User: How can a nanobody grip a patch of Rhodobacterales pseudoazurin where strands and loops mix charged groups with hydrophobic side chains?

Target: MIRTMSKREFIAASAALTGSLLMSNTAVASTKYEILMLNKDPDNSKNKMIFSPRLLKVQVGDEVSFVPTDKGHNSEIIKGMLPAGAEKWKGKINKQVDVVFDTPGFYGYQCKPHANMGMIGMIVVEGDGMLDNLEEAKSVKHRGKAKKAWKALWDEADAQGLTG

Starting nanobody: EVQLVESGGGLVQAGGSLRLSCAASGFSIRYYRMGWYRQAPGKQRVVVASIFISGSTVYSNSVKGRFTISRDNAKNTVYLQMNSLKPEDTAVYYCAKDKRIIGPDLPPSDAYWGQGTQVTVSS

Predicted complex (target, then binder):
């Protein structure tokens, strides 16, 4: 029998873990996320050469690890798809990359060997000024299957209200 | 068919140890965050420990330093080593398959659960 726990049951457990961080000061607990680099989506075998998840919303101060779950992949920022002043990253093939996000905005990234096959993703960092790089990031041109993949990803971001 | 089978529970005196196992079938655990949860009588099921795909672990404050979650991807099995057990640890322990790490730390509503294994800690 497959059972799921209600969101309220989860919230009670999470509240106990996060309650000690409700200090009056500016200390904000960062959240750590993992994005998998995969040959195939385990939930949809038609989706090959993917980042999972491909769209991720985070807060300022959060960390993302790009995990080399399958071989043959890297994660690197796409030129023109990062906020002004943000640090670029370019991971080596088969190596985990850890990125902390300090600047709000839109971060487009890819697996270099598989970008033309549509192996791309986006991280959206919420915060003041997050829309400042939206027009520039959306203007970047892509090749091969990345063209359709980016259109779909921008449509998903729009649907989630991330683009204003 | 996704199945999770917990084992290793039992009756133990306070201060003792138990090792729980969760044998998974129907999917490969290497693609998922896995976790242990527990439900005490009359209480809600709560998170005990999670293990991320990278191998990173997170523990509830009540078990930190006493419990260790681990995984063996080759055997498709997740473990919970429970040391320095207290009567407050008495519960049914459940293994869970979570979604890949997406969004906040809250467990997803569509997690798969096993049948559970009873742990009873006597004083």
């Amino acid at each position: 029998m497959i059972r799921t726990m209600s969101k309220r049951e989860f919230i009670a457990a999470s509240a106990a873990l996060t309650g000690s961080l409700l200090m009056s000061n500016t200390a904000v607990a960062s959240t750590k996320y993992e994005i998998l680099m995969l040959n195939k989506d385990p939930d949809n075998s038609k989706n090959k050469m993917i980042f999972s998840p491909r769209l991720l919303k985070v807060q300022v101060g959060d960390e993302v690890s790009f995990v080399p779950t399958d071989k043959g992949h890297n994660s690197e920022i796409i030129k023109g798809m990062l906020p002004a002043g943000a640090e670029k990253w370019k991971g080596k093939i088969n190596k985990q990359v850890d990125v902390v996000f300090d600047t709000p905005g839109f971060y487009g990234y890819q697996c270099k060997p598989h970008a033309n096959m549509g192996m791309i993703g986006m991280i959206v960092v919420e915060g003041d000024g997050m829309l400042d790089n939206l027009e520039e990031a959306k203007s970047v041109k892509h090749r091969g299957k990345a063209k359709k993949a980016w259109k779909a990803l921008w449509d998903e971001a729009d649907a989630q209200g991330l683009t204003g | 068919e996704v199945q999770l089978v917990e084992s290793g529970g039992g009756l133990v005196q306070a201060g003792g140890s138990l090792r729980l196992s969760c044998a998974a079938s129907g999917f490969s655990i290497r693609y998922y965050r896995m976790g242990w949860y527990r439900q005490a009588p009359g209480k809600q099921r709560v998170v005990v420990a999670s293990i991320f795909i990278s191998g990173s672990t997170v523990y509830s404050n009540s078990v930190k330093g006493r419990f260790t979650i681990s995984r063996d991807n080759a055997k498709n099995t997740v473990y919970l080593q429970m040391n320095s057990l207290k009567p407050e640890d008495t519960a049914v322990y459940y293994c869970a398959k979570d979604k890949r790490i997406i969004g906040p730390d809250l467990p997803p509503s569509d997690a798969y659960w096993g049948q559970g294994t009873q742990v009873t800690v006597s004083s």

Expert: It has to cover nonpolar surface while finding partners for the polar groups it buries. In the starting model, binder I53 and S54 hydrogen-bond through their backbones to target E34, binder Y31 rests on target L38, P42 and T69, and binder R30 forms a salt bridge with target D70. Numbering runs sequentially along each chain. All structures and binding outcomes here are computed, not measured.

User: Does I101L with L106I leave binding better or worse than the start?

Expert: Neither; predicted binding looks about equal. In CDR3, position 101 loses its contact with target Y33 as the pose shifts, and 106 has no steady partner either way. The start remains the running best.

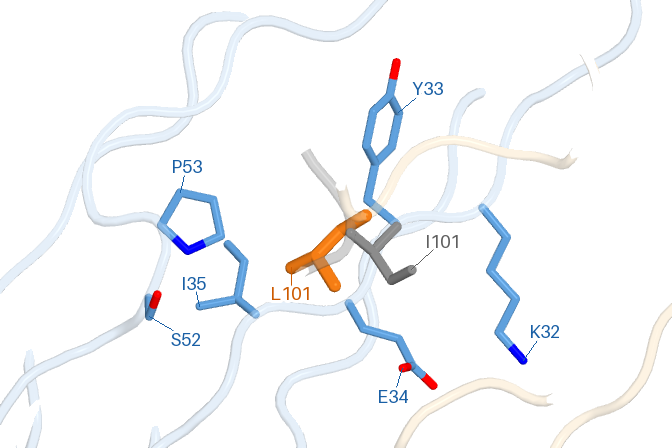
I101L near target Y33, S52 and P53, with the old side chain gray, the new one orange and target residues blue. Dashes in these pictures mark polar contacts in a single prediction; the text goes by what most predictions agree on, which may be fewer bonds.

User: I only have budget for improvements. Does L106V with S109G qualify?

Expert: It doesn't; predicted binding goes down. Neither CDR3 position had a steady target contact, and the mutant cannot be placed reliably, so contacts don't explain the loss.

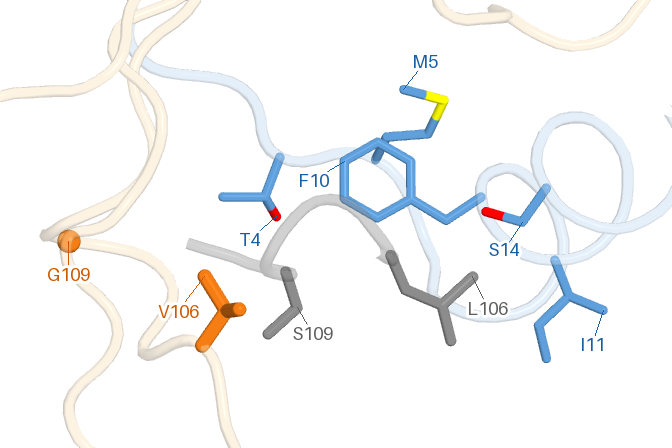
L106V and S109G overlaid on the earlier pose, near target T4, M5 and F10.

User: How does Y32K with S54L stack up against the running best?

Expert: Far behind in the prediction. Binder Y32 in CDR1 hydrogen-bonds to target D43, and binder S54 in CDR2 to target E34. Removing both hydroxyls may matter, but the mutant's pose is uncertain.

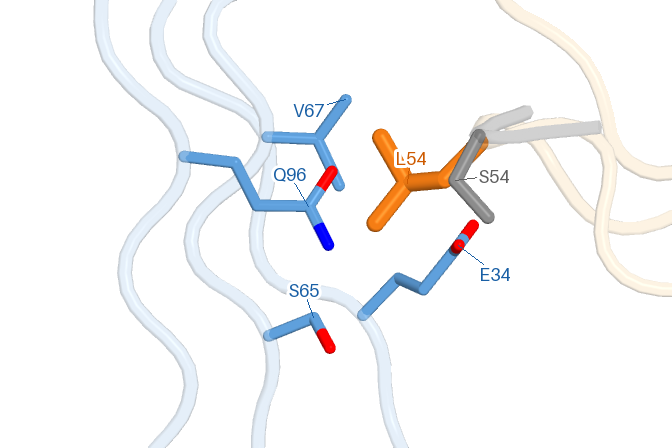
S54L overlaid on the earlier pose, near target E34 and V67.

User: Is binding better or worse with I53V and V58E?

Expert: Far better, as modelled, making this the running best. In CDR2, the smaller V53 keeps the backbone bond to target E34 and the packing against target L36, while E58 just grazes target K32. The pose shifts: binder P104 replaces I101 against target Y33, and binder R100 leaves target L36. Neither change can take sole credit.

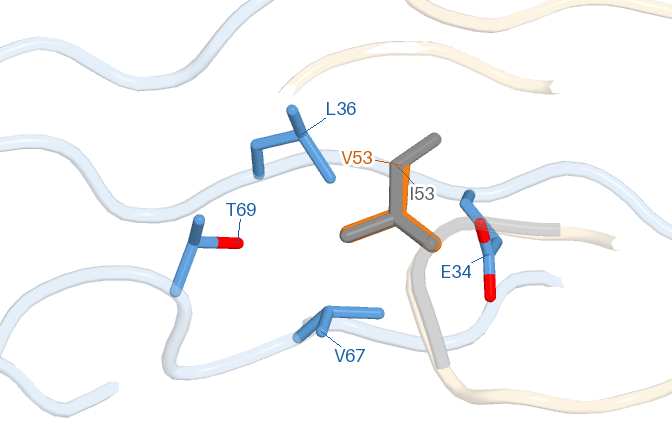
I53V beside target E34, L36 and T69.

User: Does S54Y with I101T and I102R earn a place in my budget?

Expert: No; predicted binding drops sharply. Binder Y54 spreads over target S65, V67 and Q96 but loses serine's side-chain bond to target E34. Binder T101 gives up target L36 and P42, and R102 trades packing on target P53 for a hydrogen bond to target S52. Any of these could contribute.

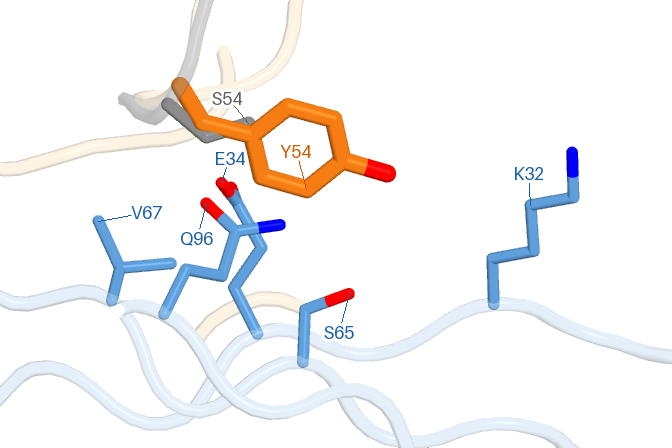
S54Y among target E34, S65, V67 and Q96.

User: Where does the R30W, V53H and S54W mutant stand?

Expert: Far behind on computed binding. No dependable pose emerges, but tryptophan cannot reproduce binder R30's salt bridge to target D70, and the larger CDR2 residues may crowd target E34.

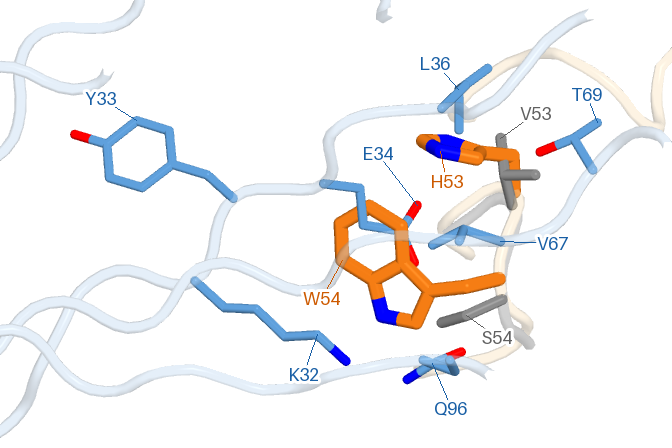
S54W and V53H overlaid on the earlier pose, near target E34, L36 and V67.

User: Tell me whether D105P helps or hurts.

Expert: Neither; predicted binding is about equal, so it is not kept. Binder D105 only brushes target K7, and proline finds no steady partner.

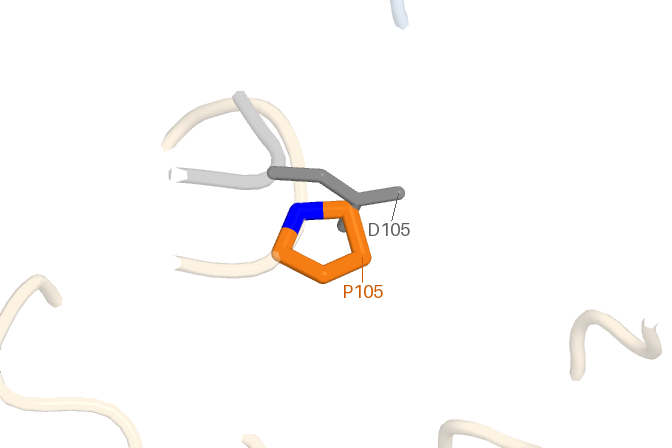
D105P, with no target residue close enough to draw.

User: Does P104Y qualify as an improvement?

Expert: It doesn't; expected binding is flat. In a shifted pose, this CDR3 position exchanges target Y33 for target R54, A152 and E156, apparently an even trade.

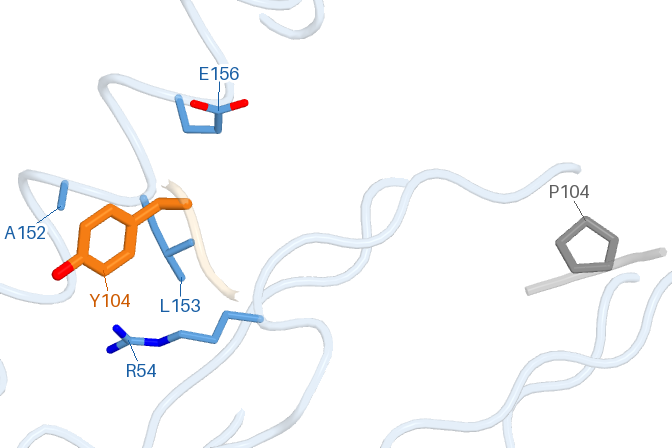
P104Y near target R54, A152 and E156, with the old binder overlaid on the new pose.

User: How does S54H with I102K compare?

Expert: It is predicted to fall behind. Binder H54 keeps both hydrogen bonds to target E34, but K102 loses isoleucine's contact with target P53. As the pose moves, binder S56 loses its bond to target K32 and binder P104 leaves target Y33. Preserving the central hydrogen bonds seems insufficient.

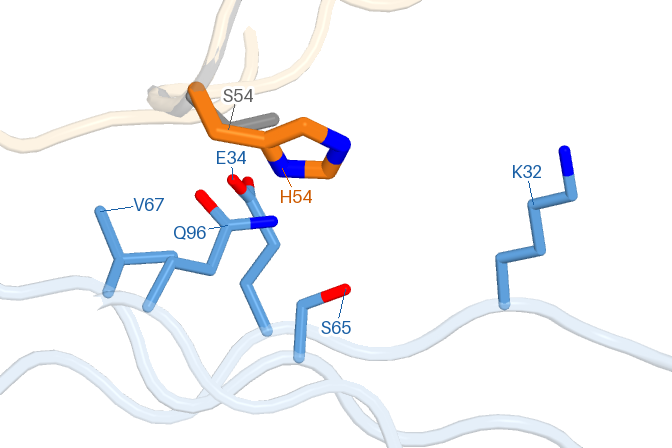
S54H beside target E34, V67 and Q96.

User: Is S54L alone better or worse than the running best?

Expert: Far worse in the prediction, with no trustworthy pose. Leucine cannot make serine's side-chain bond to target E34. Since every mutant with a larger residue here fares worse, size probably matters too, though only this one isolates the position.

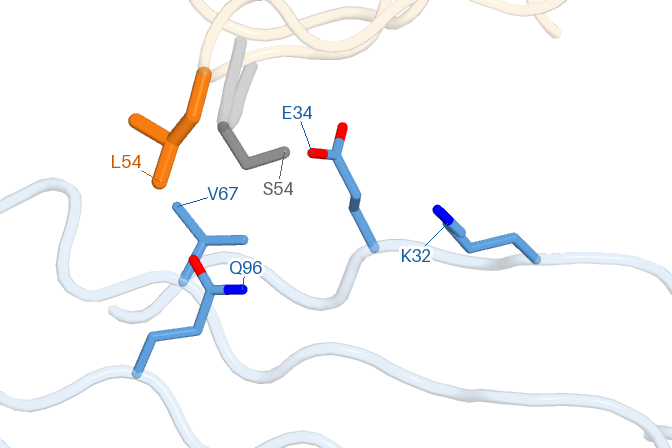
S54L near target K32, E34 and V67.

User: Is I102G worth my budget?

Expert: It is; predicted binding goes up, and it becomes the running best. Isoleucine's packing on target P53 gives way to glancing contacts with target Y33, E34 and P53. Glycine may let CDR3 settle closer to the strand, since the contacts alone don't explain the gain.

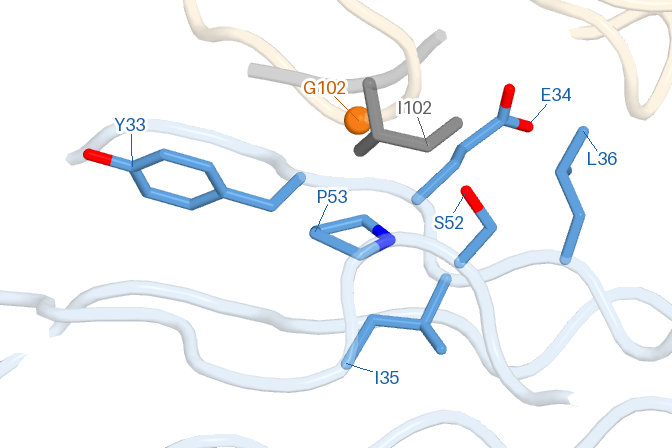
I102G near target Y33, E34 and P53.

User: How do F52E, T57M and I101M together stack up?

Expert: Ahead, as modelled, so all three carry forward. Binder M101 keeps target P42, swaps target L36 for L38, and hydrogen-bonds through its backbone to target S52. Binder V53 gains target T69, while M57 has no steady partner. Binder E52 loses phenylalanine's contact with target K32 and puts a negative charge beside target E34, so it may be merely tolerated. Their separate effects are unknown.

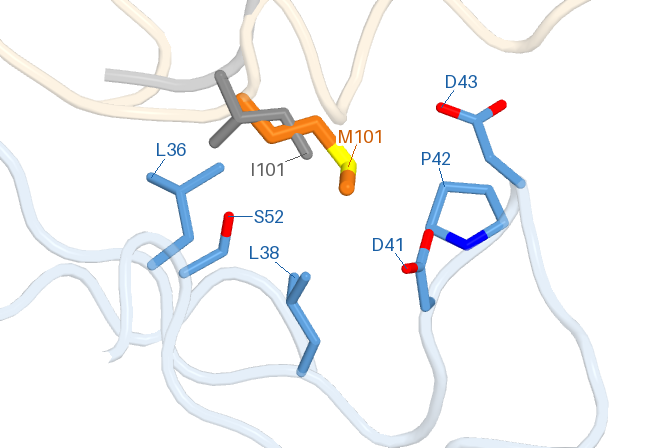
I101M near target L38, P42 and S52, with the old binder overlaid on the new pose.

User: Does P104G leave binding better or worse?

Expert: Worse, by prediction. Proline's ring lies against target Y33, which glycine hardly reaches, and binder V53 loses target T69. Both the ring's surface and its stiffness may help.

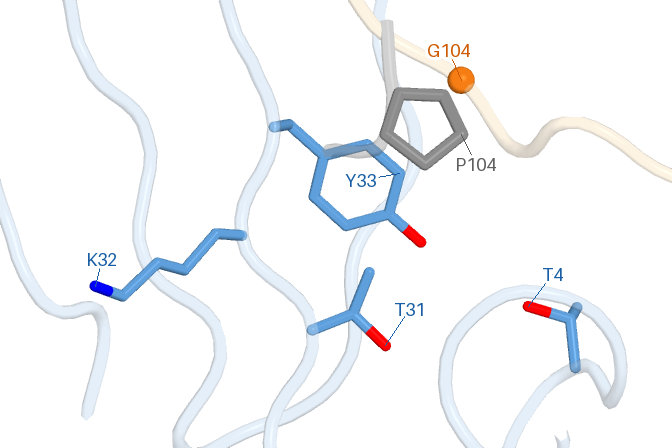
P104G beside target T31, K32 and Y33.

User: Does E58P with P104N make the cut?

Expert: No; computed binding falls steeply. Binder N104 still meets target Y33 and adds target T31, and position 58 has no steady contact before or after. The contacts don't explain this; moving prolines in and out may disturb the backbone.

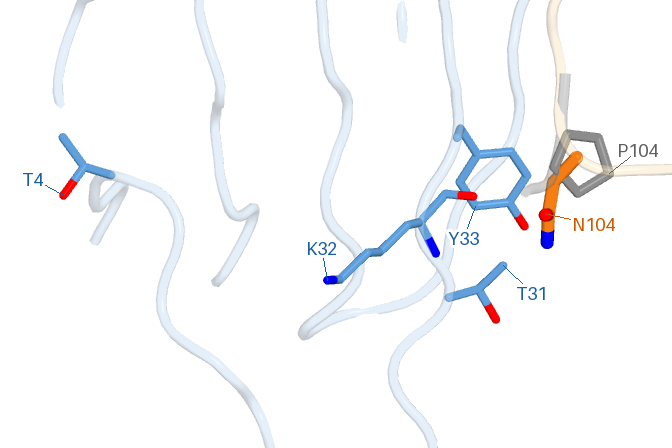
P104N beside target T31 and Y33.

User: How does D105P fare on the present running best?

Expert: It comes out ahead in the prediction and is kept. Binder D105's backbone bond and packing with target K32 give way to proline resting on target T31. The same change was neutral earlier, so its value probably depends on where the intervening changes put CDR3.

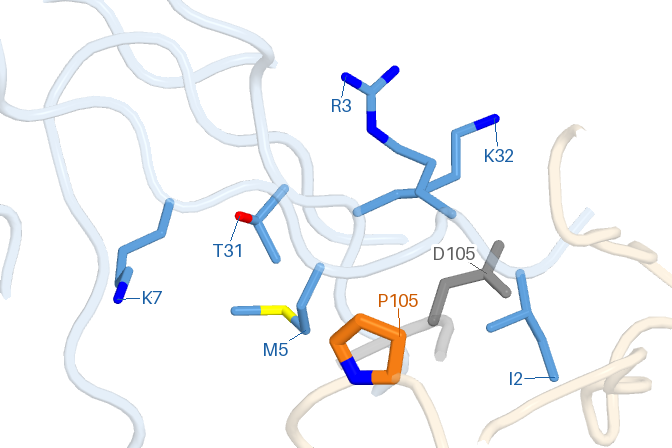
D105P near target T31 and K32.

User: Is S56M better or worse?

Expert: Neither; modelled binding is about equal, so serine stays. This CDR2 residue goes from skimming target M1 and E34 to leaning on target K32, without evident benefit.

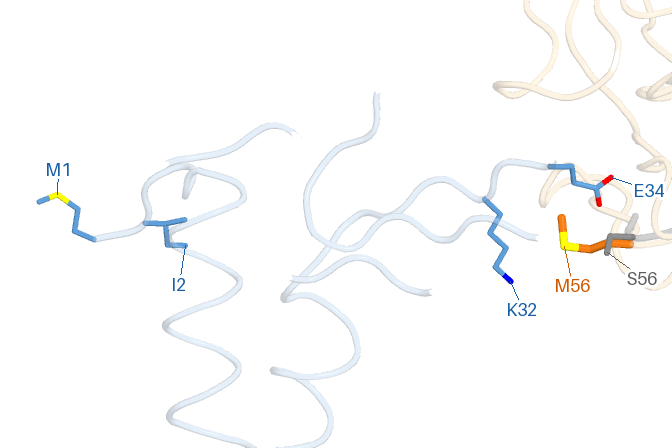
S56M near target M1, K32 and E34.

User: Would V53W with L106D qualify for my budget?

Expert: No; predicted binding is far lower, and the pose is unresolved. Binder V53 fits against target L36 and T69, where tryptophan may be too large. Binder L106 has no steady contact, but adding charge there could also hurt.

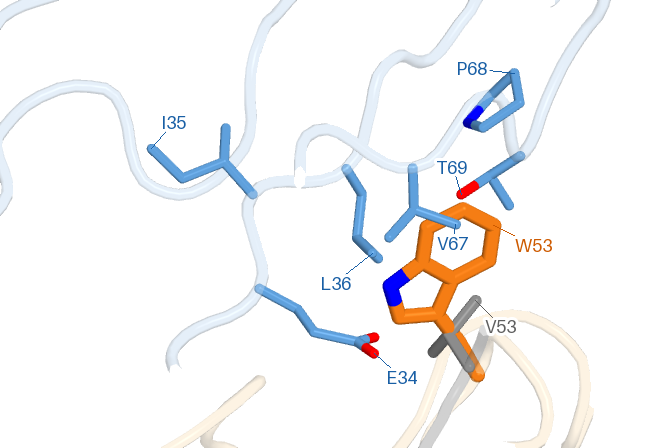
V53W overlaid on the earlier pose, near target E34, L36 and T69.

User: Which design is best overall, and what does this target want?

Expert: The best carries F52E, I53V, T57M, V58E, I101M, I102G and D105P. It has a confidently modelled interface and is predicted to bind far better than the start.

Its sequence: EVQLVESGGGLVQAGGSLRLSCAASGFSIRYYRMGWYRQAPGKQRVVVASIEVSGSMEYSNSVKGRFTISRDNAKNTVYLQMNSLKPEDTAVYYCAKDKRMGGPPLPPSDAYWGQGTQVTVSS

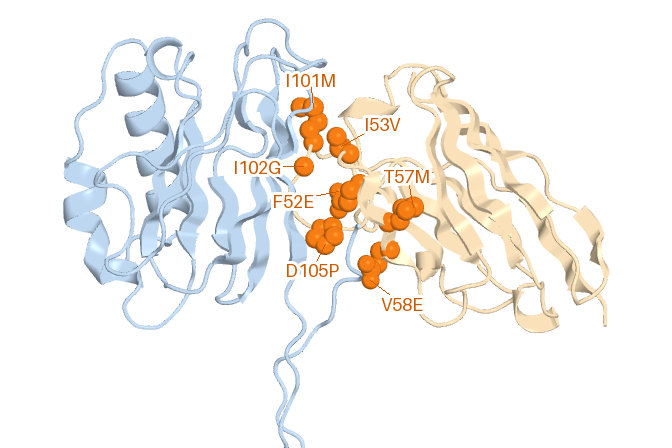
The final complex, with the target pale blue, the binder pale orange and side chains that differ from the start as orange spheres.

The predictions favor backbone hydrogen bonds to target E34 from binder V53, S54 and G103, with a compact hydrophobic side chain at 53 and a small hydroxyl-bearing one at 54. In CDR3, they favor glycine at 102 and prolines at 104 and 105, against target Y33 and T31. Binder M101 suits the nonpolar target L38 and P42, though its contribution is not isolated.

The favored design also retains its CDR1 contacts: positive R30 with target D70, aromatic Y31 on target L38, P42 and T69, and Y32 hydrogen-bonded to target D43. The predictions argue against bulk at binder 54, probably also at 53, and against glycine at 104. Extra contacts alone do not ensure better predicted binding, and a change is best judged within the loop that will carry it.